# Nanobody design against elongation factor Tu

The target is elongation factor Tu from Pelagibius, possibly a single domain of it.

Target sequence: MPQPTPDIEAEIRFLPTEEGGKNIPCRSGYFPNHDFGLPGSLNDARHSFPDVEEVRPGDTVRSEMTFLAPELQRGRLYEGFDFTVQEGNWIVGYGRVTKVLNPDLLQPVG

Starting nanobody, numbered sequentially along the chain rather than by an antibody scheme: QVQLQESGGGLVQAGGSLRLSCAASGSISGIDLMGWYRQAPGKEREQVAGINKGGDTRYADSVKGRFTISRDNDTVYLQMNSLKPEDTAVYYCAARVFLGRRNLWPTMYWGQGTQVTVSS

Co-folded model of the target and the binder:
């Protein structure tokens, strides 16, 4: 089955467990929440980690992300956009957009 | 810049209780997580308990059911019940600051630590 085309590429810094991060590793298919700065709104997105089979707490990795509801980010994203990675409301990592692959999400260059 | 002041450590017999307190001051509006960590001699520092802005809590498996973290404004508490000699450690309060801005990565702030000693 073809995989969905990702919406963005990002660098993700997963916090070490000792800094309140995840207790266990994760793999491609990981589907947490994210805070992209919309008040009261978290966005689910599926991660693919093309460079590694396993991501451990404390790792920094490249991720290709596919939003559950990409329309929430329409026209808002750009290279360098910072966001959180969360399990519910518990922040486990931080991300920075490195590429906006879905052009509908790209903030117009002004 | 967050300053953390711990109190409540001491010597207690096994089965006893202690309550640790940690008051945060300074630039506290960005704190997204406060918690307690501990380090025993010859071991690595481990997370004991955490509480976020929303009041969600997480605990190490070794303390579940015995320790309770709570928060009142800018002060967090760790109620430690049914203490065991293996709980002997220096306990550190910690605060994590996240502002959500590109050039402001999360920072951990630490207290100086308070000794908890549990005698058999």
């Amino acid at each position: 089955m073809p995989q969905p085309t990702p919406d963005i590429e990002a660098e993700i810094r997963f916090l070490p467990t000792e800094e309140g991060g995840k207790n266990i590793p994760c793999r491609s298919g990981y589907f947490p929440n994210h805070d992209f700065g919309l008040p009261g709104s978290l966005n689910d997105a599926r991660h693919s980690f093309p460079d590694v089979e396993e991501v451990r707490p404390g790792d920094t990795v490249r991720s290709e992300m596919t939003f559950l509801a990409p329309e929430l980010q329409r026209g808002r994203l750009y290279e360098g956009f910072d966001f959180t990675v969360q399990e519910g409301n518990w922040i486990v990592g931080y991300g920075r957009v490195t590429k906006v692959l879905n052009p509908d999400l790209l903030q117009p260059v002004g | 810049q967050v300053q953390l002041q711990e109190s409540g450590g001491g010597l207690v017999q096994a089965g006893g209780s202690l309550r640790l307190s940690c008051a945060a001051s300074g630039s506290i509006s960005g704190i997204d997580l406060m918690g307690w960590y501990r380090q025993a001699p010859g071991k690595e520092r481990e997370q004991v308990a955490g509480i976020n802005k929303g009041g969600d809590t997480r605990y190490a498996d070794s303390v579940k059911g015995r320790f309770t973290i709570s928060r009142d404004n800018d002060t967090v508490y760790l109620q430690m019940n049914s203490l065991k000699p293996e709980d002997t450690a220096v306990y550190y309060c910690a605060a994590r600051v996240f502002l959500g801005r590109r050039n402001l990565w999360p920072t951990m702030y630490w207290g100086q630590g308070t000794q908890v000693t549990v005698s058999s």

All structures and binding effects here are computed, not measured, and may be mistaken.

## Round 1: L104Y

Carrying L104Y, the binder is predicted to be essentially unchanged in binding relative to its parent, the best design so far. Neither leucine nor tyrosine at this CDR3 position holds a steady contact with the target. The neighboring binder residue, Asn103, gains a backbone hydrogen bond to target Asp82, without evident benefit. The starting design remains the parent.

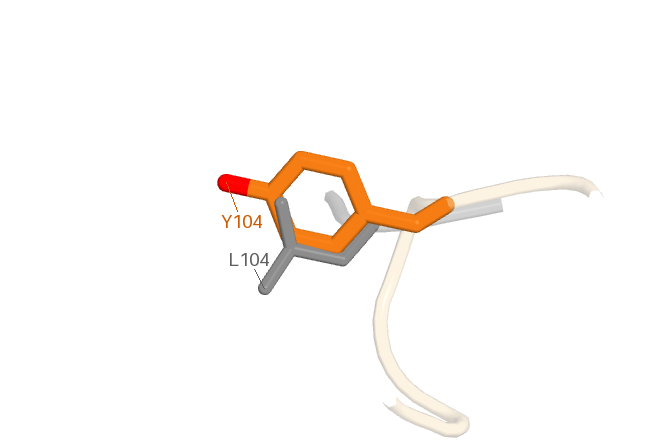
The L104Y swap, with the old side chain gray and the new one orange; target residues, blue in the close-ups, are too distant to appear here. Here and below, any dashes link polar atoms that lie close in one sampled model; the text counts only contacts that most of the models share.

## Round 2: R58N and P106M

The bottom line on R58N with P106M is poorer predicted binding. In the parent, CDR2 Arg58 forms a salt bridge with target Glu87 and lies against target Trp90, while CDR3 Pro106 rests on target Tyr94. The variant cannot be placed reliably on the target. Asparagine is short and uncharged, so losing the salt bridge is a plausible cause, but methionine may also contribute. Both swaps are dropped.

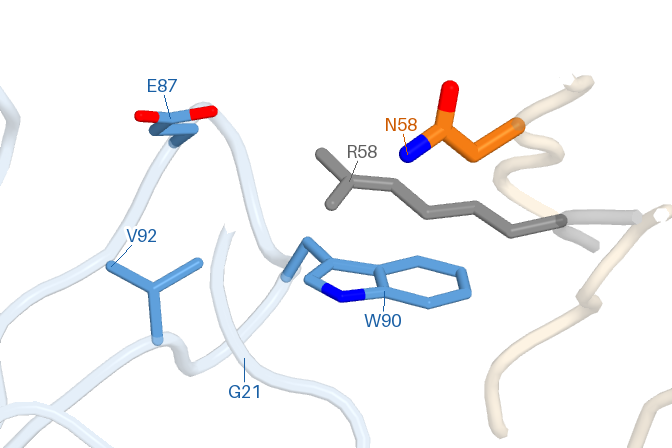
R58N beside target Gly21, Glu87, Trp90 and Val92.

## Round 3: L33H

L33H likely disfavors complex formation. The parent's Leu33, in CDR1, sits against target Trp90, and with histidine there the model finds no dependable binding arrangement. A polar imidazole may be a poorer partner for that indole ring than a hydrophobic side chain is. Leucine stays.

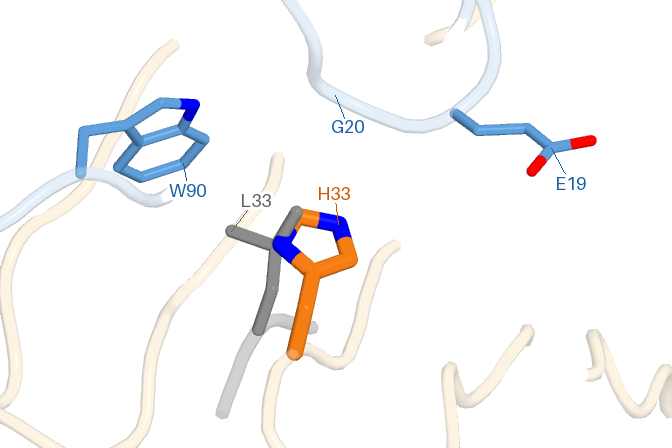
L33H with target Glu19, Gly20 and Trp90.

## Round 4: R58F

The R58F variant is likely to bind the target far less avidly than the parent. Here binder Arg58 is replaced on its own, and the position of the binder becomes uncertain. Phenylalanine could in principle still lie against target Trp90, but it cannot pair with target Glu87. We can infer that this site needs the charge or reach of arginine, which is retained.

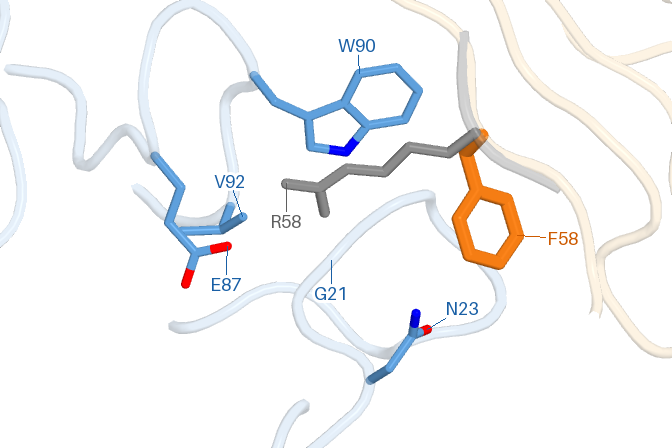
R58F laid onto the parent's pose, near target Glu87, Trp90 and Val92.

## Round 5: P106A

With P106A, the binder is expected to bind much as the parent does. Alanine keeps the contact that proline makes with target Tyr94, and binder Leu104 now touches target Asp82 and Tyr94. The rigid proline ring therefore seems dispensable in this part of CDR3. With no clear gain, the swap is not kept.

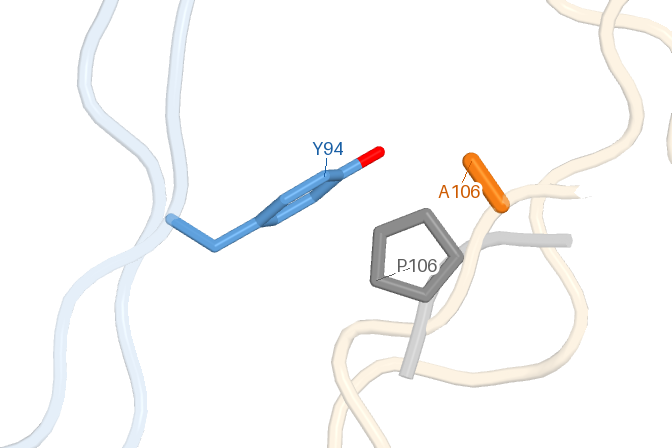
P106A next to target Tyr94.

## Round 6: D56N and M108Y

For D56N with M108Y, the prediction comes down to poorer binding. CDR2 Asp56 only grazes target Asn89 and Trp90, and CDR3 Met108 lies along target Glu19. One swap removes a negative charge, and the other replaces a flexible chain with a bulky ring. The variant has no reliable modelled placement, so its contacts cannot tell us which change matters. The parent stands.

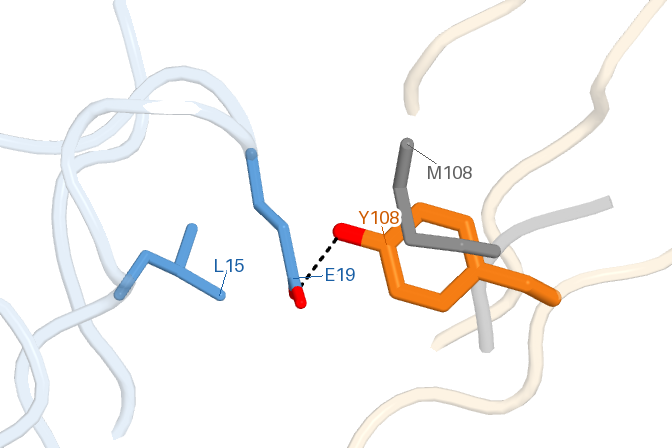
M108Y with target Leu15 and Glu19.

## Round 7: D56E and L104Y

Together, D56E and L104Y likely favor complex formation. Where binder Asp56 hardly reaches target Asn89 and Trp90, Glu56 lies against both and hydrogen-bonds to their backbone. One extra methylene plausibly brings the carboxylate within range. Binder Tyr104 also settles against target Tyr94, whereas leucine has no steady partner.

L104Y alone is neutral in round 1, which points toward D56E. However, the tyrosine makes its contact only in the pair, so the swaps may cooperate. Both are carried into the new parent.

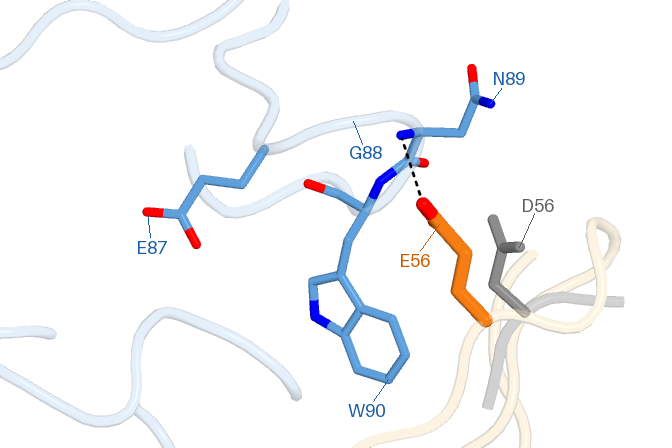
D56E beside target Glu87, Gly88, Asn89 and Trp90.

## Round 8: L33F

The L33F variant is likely to bind about as well as the new parent. Like leucine, phenylalanine sits against target Gly20 and Trp90. Binder Asp32 gains a hydrogen bond to target Tyr94, while binder Glu56 loses its backbone hydrogen bonds and its contact with target Asn89, so the changes may offset each other. Compared with histidine in round 3, this suggests that position 33 accepts a ring if it is hydrophobic. Leu33 is kept.

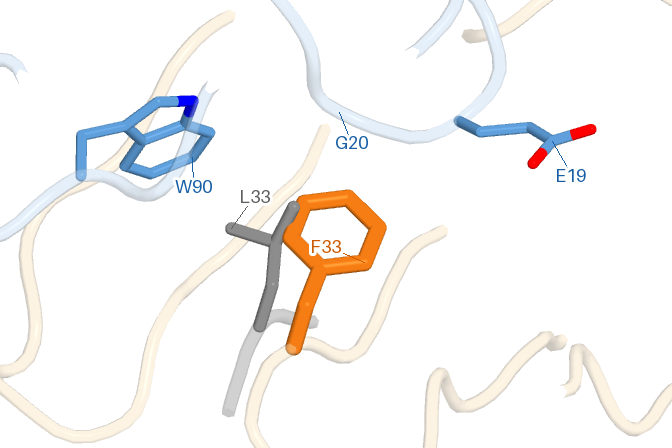
L33F with target Glu19, Gly20 and Trp90.

## Round 9: R58F and Y104G

Carrying R58F and Y104G, the binder is predicted to be severely impaired in binding. The swaps remove the arginine that engages target Glu87 and Trp90 and the ring that meets target Tyr94, and no trustworthy complex emerges. R58F alone has a similarly large effect in round 4, so we learn little about glycine at 104. Neither swap is adopted.

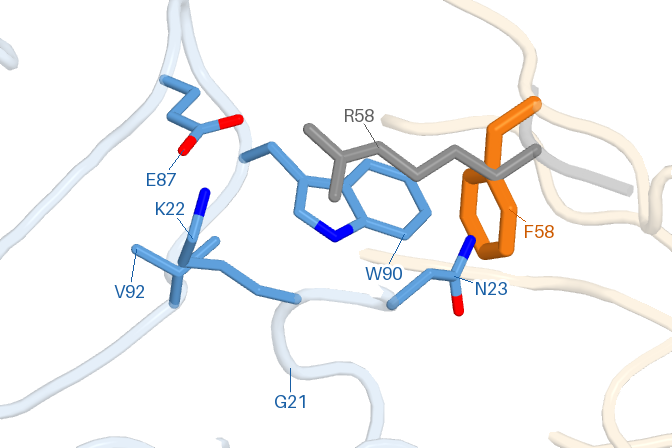
R58F near target Asn23, Glu87, Trp90 and Val92.

## Round 10: R96H and W105Q

The bottom line on R96H with W105Q is much poorer predicted binding. In the parent's CDR3, Arg96 hydrogen-bonds to the backbone of target Glu19, Gly20 and Ile91, and Trp105 lies against target Arg13. The model cannot settle on a position for the variant. Histidine is probably too short to bridge those backbone groups, and glutamine lacks the broad face of tryptophan. Either loss could be responsible, and both swaps are discarded.

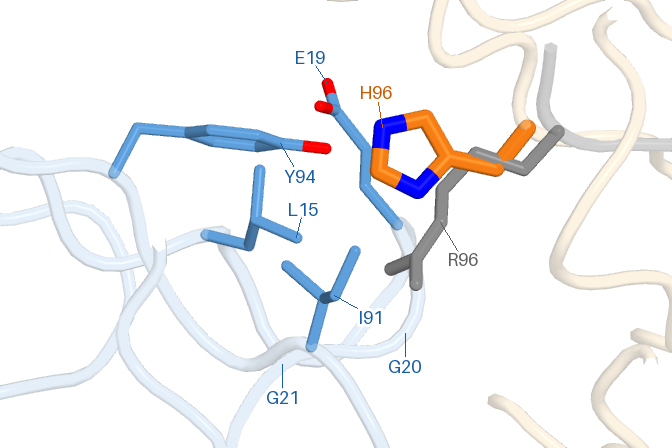
R96H among target Leu15, Glu19, Gly20, Ile91 and Tyr94.

## Round 11: M108H

M108H likely disfavors complex formation. Both methionine and histidine at this CDR3 position rest against target Glu19, so the contacts do not explain the decline. A flexible, nonpolar chain may fit along the glutamate better than a ring does, which would also agree with the tyrosine variant of round 6. Met108 stays.

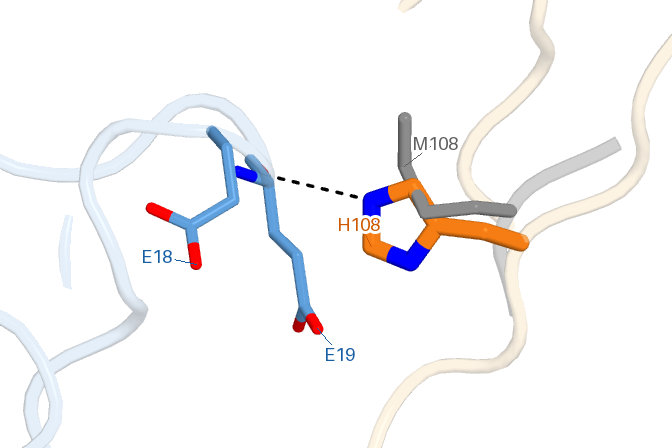
M108H beside target Glu18 and Glu19.

## Round 12: N52S and P106L

The variant with N52S and P106L is likely to bind about as avidly as the parent. In CDR2, serine preserves the contact of Asn52 with target Trp90. In CDR3, leucine keeps the contacts of Pro106 with target Leu15 and Tyr94 and also reaches target Glu19, but binder Trp105 loses touch with target Arg13. Both positions appear somewhat tolerant, and the parent is unchanged.

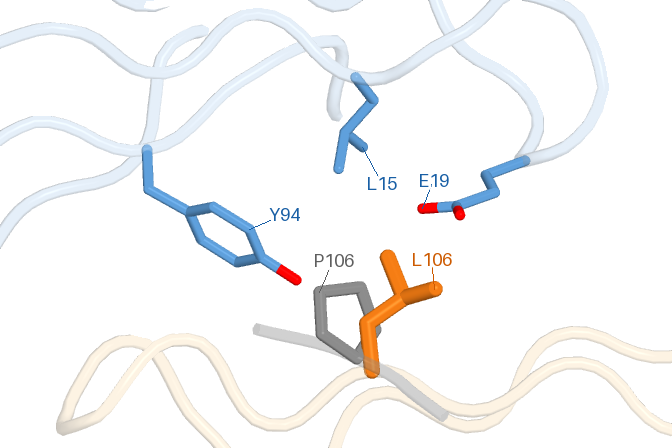
P106L with target Leu15, Glu19 and Tyr94.

## Round 13: R58I and Y104F

With R58I and Y104F, the binder is expected to be greatly weakened relative to the parent. Isoleucine cannot reproduce the salt bridge from binder Arg58 to target Glu87, while phenylalanine retains the ring that meets target Tyr94 and lacks only the hydroxyl. The variant's placement is unreliable. Given round 4, the arginine is the likelier cause, although this pair does not isolate it. Both swaps are rejected.

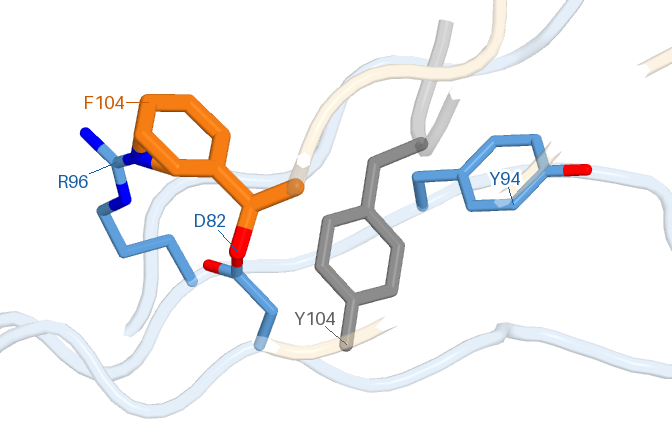
Y104F near target Asp82, Tyr94 and Arg96.

## Round 14: F98L

For F98L, the prediction comes down to greatly improved binding. In CDR3, Phe98 lies against target Tyr94, whereas leucine only brushes target Ile91 and Tyr94. Binder Tyr104 loses its contact with Tyr94 too.

The gains appear elsewhere. In the binder's framework, Tyr37 hydrogen-bonds to the backbone of target Thr17, and Gln47 hydrogen-bonds to target Asn23. In CDR3, Arg102 now meets target Asp35. A reasonable inference is that the smaller side chain lets the whole binder seat better, so a swap should be judged across the entire interface. This variant becomes the parent.

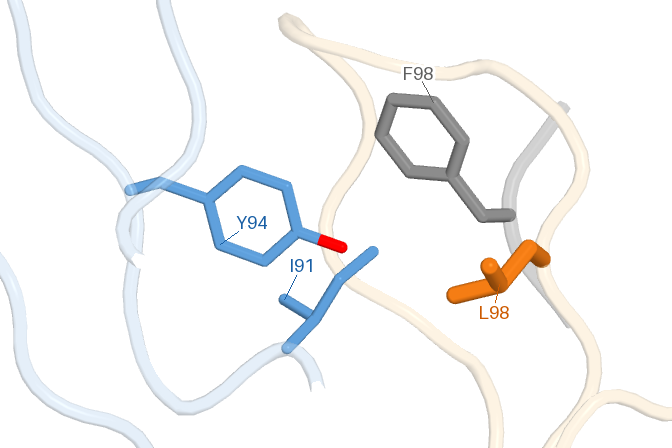
F98L beside target Ile91 and Tyr94.

## Round 15: I51Y and N103L

Together, I51Y and N103L likely disfavor complex formation. CDR2 position 51 makes only glancing contact with target Trp90, as either isoleucine or tyrosine. In CDR3, Asn103 lies against target Asp82, but leucine instead meets Tyr94 and the target's own Arg96. Binder Arg102 meanwhile loses its contacts with target Asp35, Phe36 and Gly37. Leucine may draw the loop out of place, although an effect of Tyr51 cannot be excluded. Neither swap is kept.

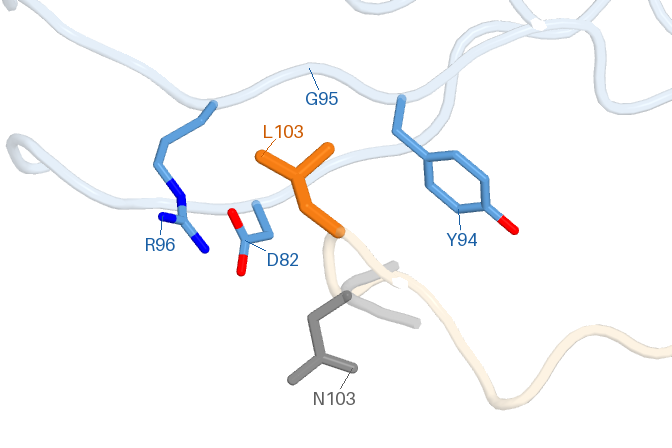
N103L with target Asp82, Tyr94, Gly95 and Arg96.

## Round 16: G50Y and R58L

The variant with G50Y and R58L is likely to bind far less avidly than the parent. CDR2 Gly50 just skims target Trp90, and a tyrosine could crowd that region. Leucine at 58 again removes the charge that pairs with target Glu87. No credible arrangement is found, as with the earlier replacements of Arg58, so the cost of Tyr50 itself is unknown. The parent remains.

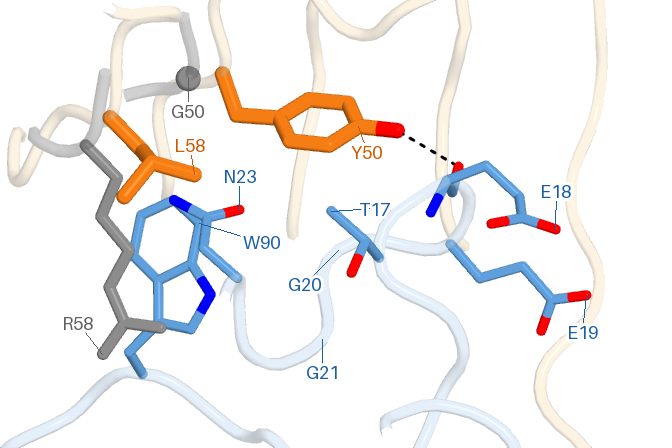
G50Y and R58L near target Thr17 through Gly21, Asn23 and Trp90.

## Round 17: G54A and N103G

Carrying G54A and N103G, the binder is predicted to be improved in binding over the parent. CDR2 Gly54 has no steady partner, while the methyl group of alanine reaches target Asn89. In CDR3, glycine gives up most of the contact between Asn103 and target Asp82. Alanine may fill a small gap, and glycine may ease the loop's backbone beside binder Arg102. The credit cannot be divided, and both swaps pass into the new parent.

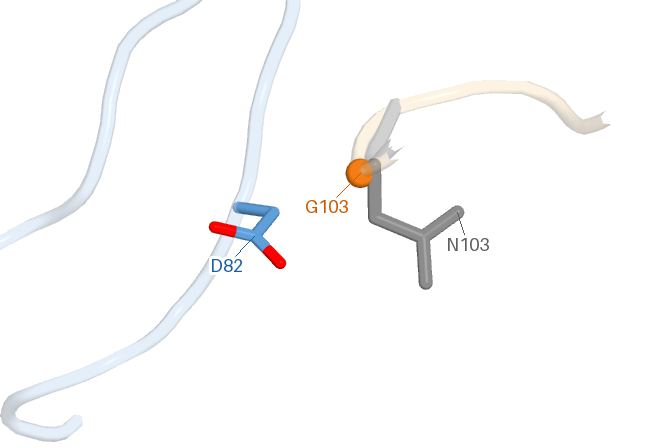
N103G next to target Asp82.

## Round 18: G50S and R102E

The bottom line on G50S with R102E is much poorer predicted binding. The parent's Arg102 lies against target Asp35, Phe36, Gly37, Asp82, Phe83 and Thr84, and hydrogen-bonds to the backbone of Asp82. Glutamate holds none of these contacts, plausibly because the two aspartates repel it. Ser50 touches target Trp90 more fully than glycine does.

The rest of the binder shifts as well. Its Tyr37 trades a backbone hydrogen bond with target Thr17 for one with Glu18, its Gln47 loses target Asn23, and its Trp105 loses target Leu15. Added contacts from binder Glu56 to target Trp90 and from binder Leu98 to target Tyr94 evidently do not compensate. Charge reversal is the likelier cause, though it is not tested alone. Both swaps are dropped.

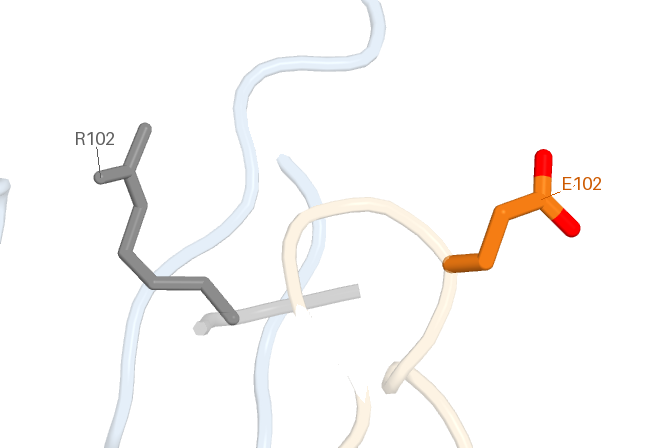
R102E with the parent laid onto the variant's pose, where no target residue is near enough to be drawn.

## What the target wants from a binder

The best design is that of round 17, carrying G54A, D56E, F98L, N103G and L104Y. It is predicted to bind far better than the starting nanobody, with a confidently modelled interface.

Final sequence: QVQLQESGGGLVQAGGSLRLSCAASGSISGIDLMGWYRQAPGKEREQVAGINKAGETRYADSVKGRFTISRDNDTVYLQMNSLKPEDTAVYYCAARVLLGRRGYWPTMYWGQGTQVTVSS

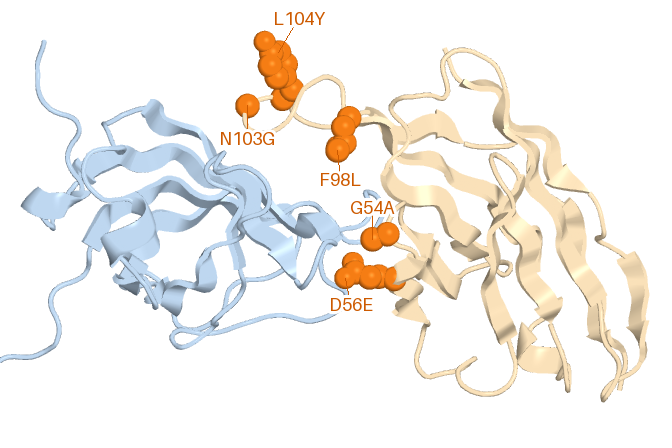
The final complex, with the target pale blue, the binder pale orange and the side chains that differ from the start as orange spheres.

The predictions favor arginine at binder positions 58, 96 and 102. Arg58 pairs with target Glu87 and flanks Trp90, Arg96 bonds to the target backbone at Glu19, Gly20 and Ile91, and Arg102 occupies the acidic patch around target Asp35 and Asp82. The evidence is firmest for Arg58, since the others are replaced only in paired swaps.

Around target Asn89 and Trp90, the favored binder has a hydrophobic residue at 33, alanine at 54 and a glutamate at 56 long enough to reach the backbone. Its framework residues Tyr37 and Gln47 supply hydrogen bonds to target Thr17 and Asn23. Along target Arg13, Leu15, Glu19 and Tyr94, it presents Trp105, Met108 and a nonpolar residue at 106, where proline, alanine and leucine all appear acceptable. It also has leucine at 98, the clearest single gain, along with glycine at 103 and tyrosine at 104, whose own contributions are uncertain.

The predictions argue against uncharged replacements at 58, histidine at 33 or 108, and a return to phenylalanine at 98. On the weaker evidence of paired swaps, they also disfavor a negative charge at 102, a shorter side chain at 96 and a bulky hydrophobic one at 103.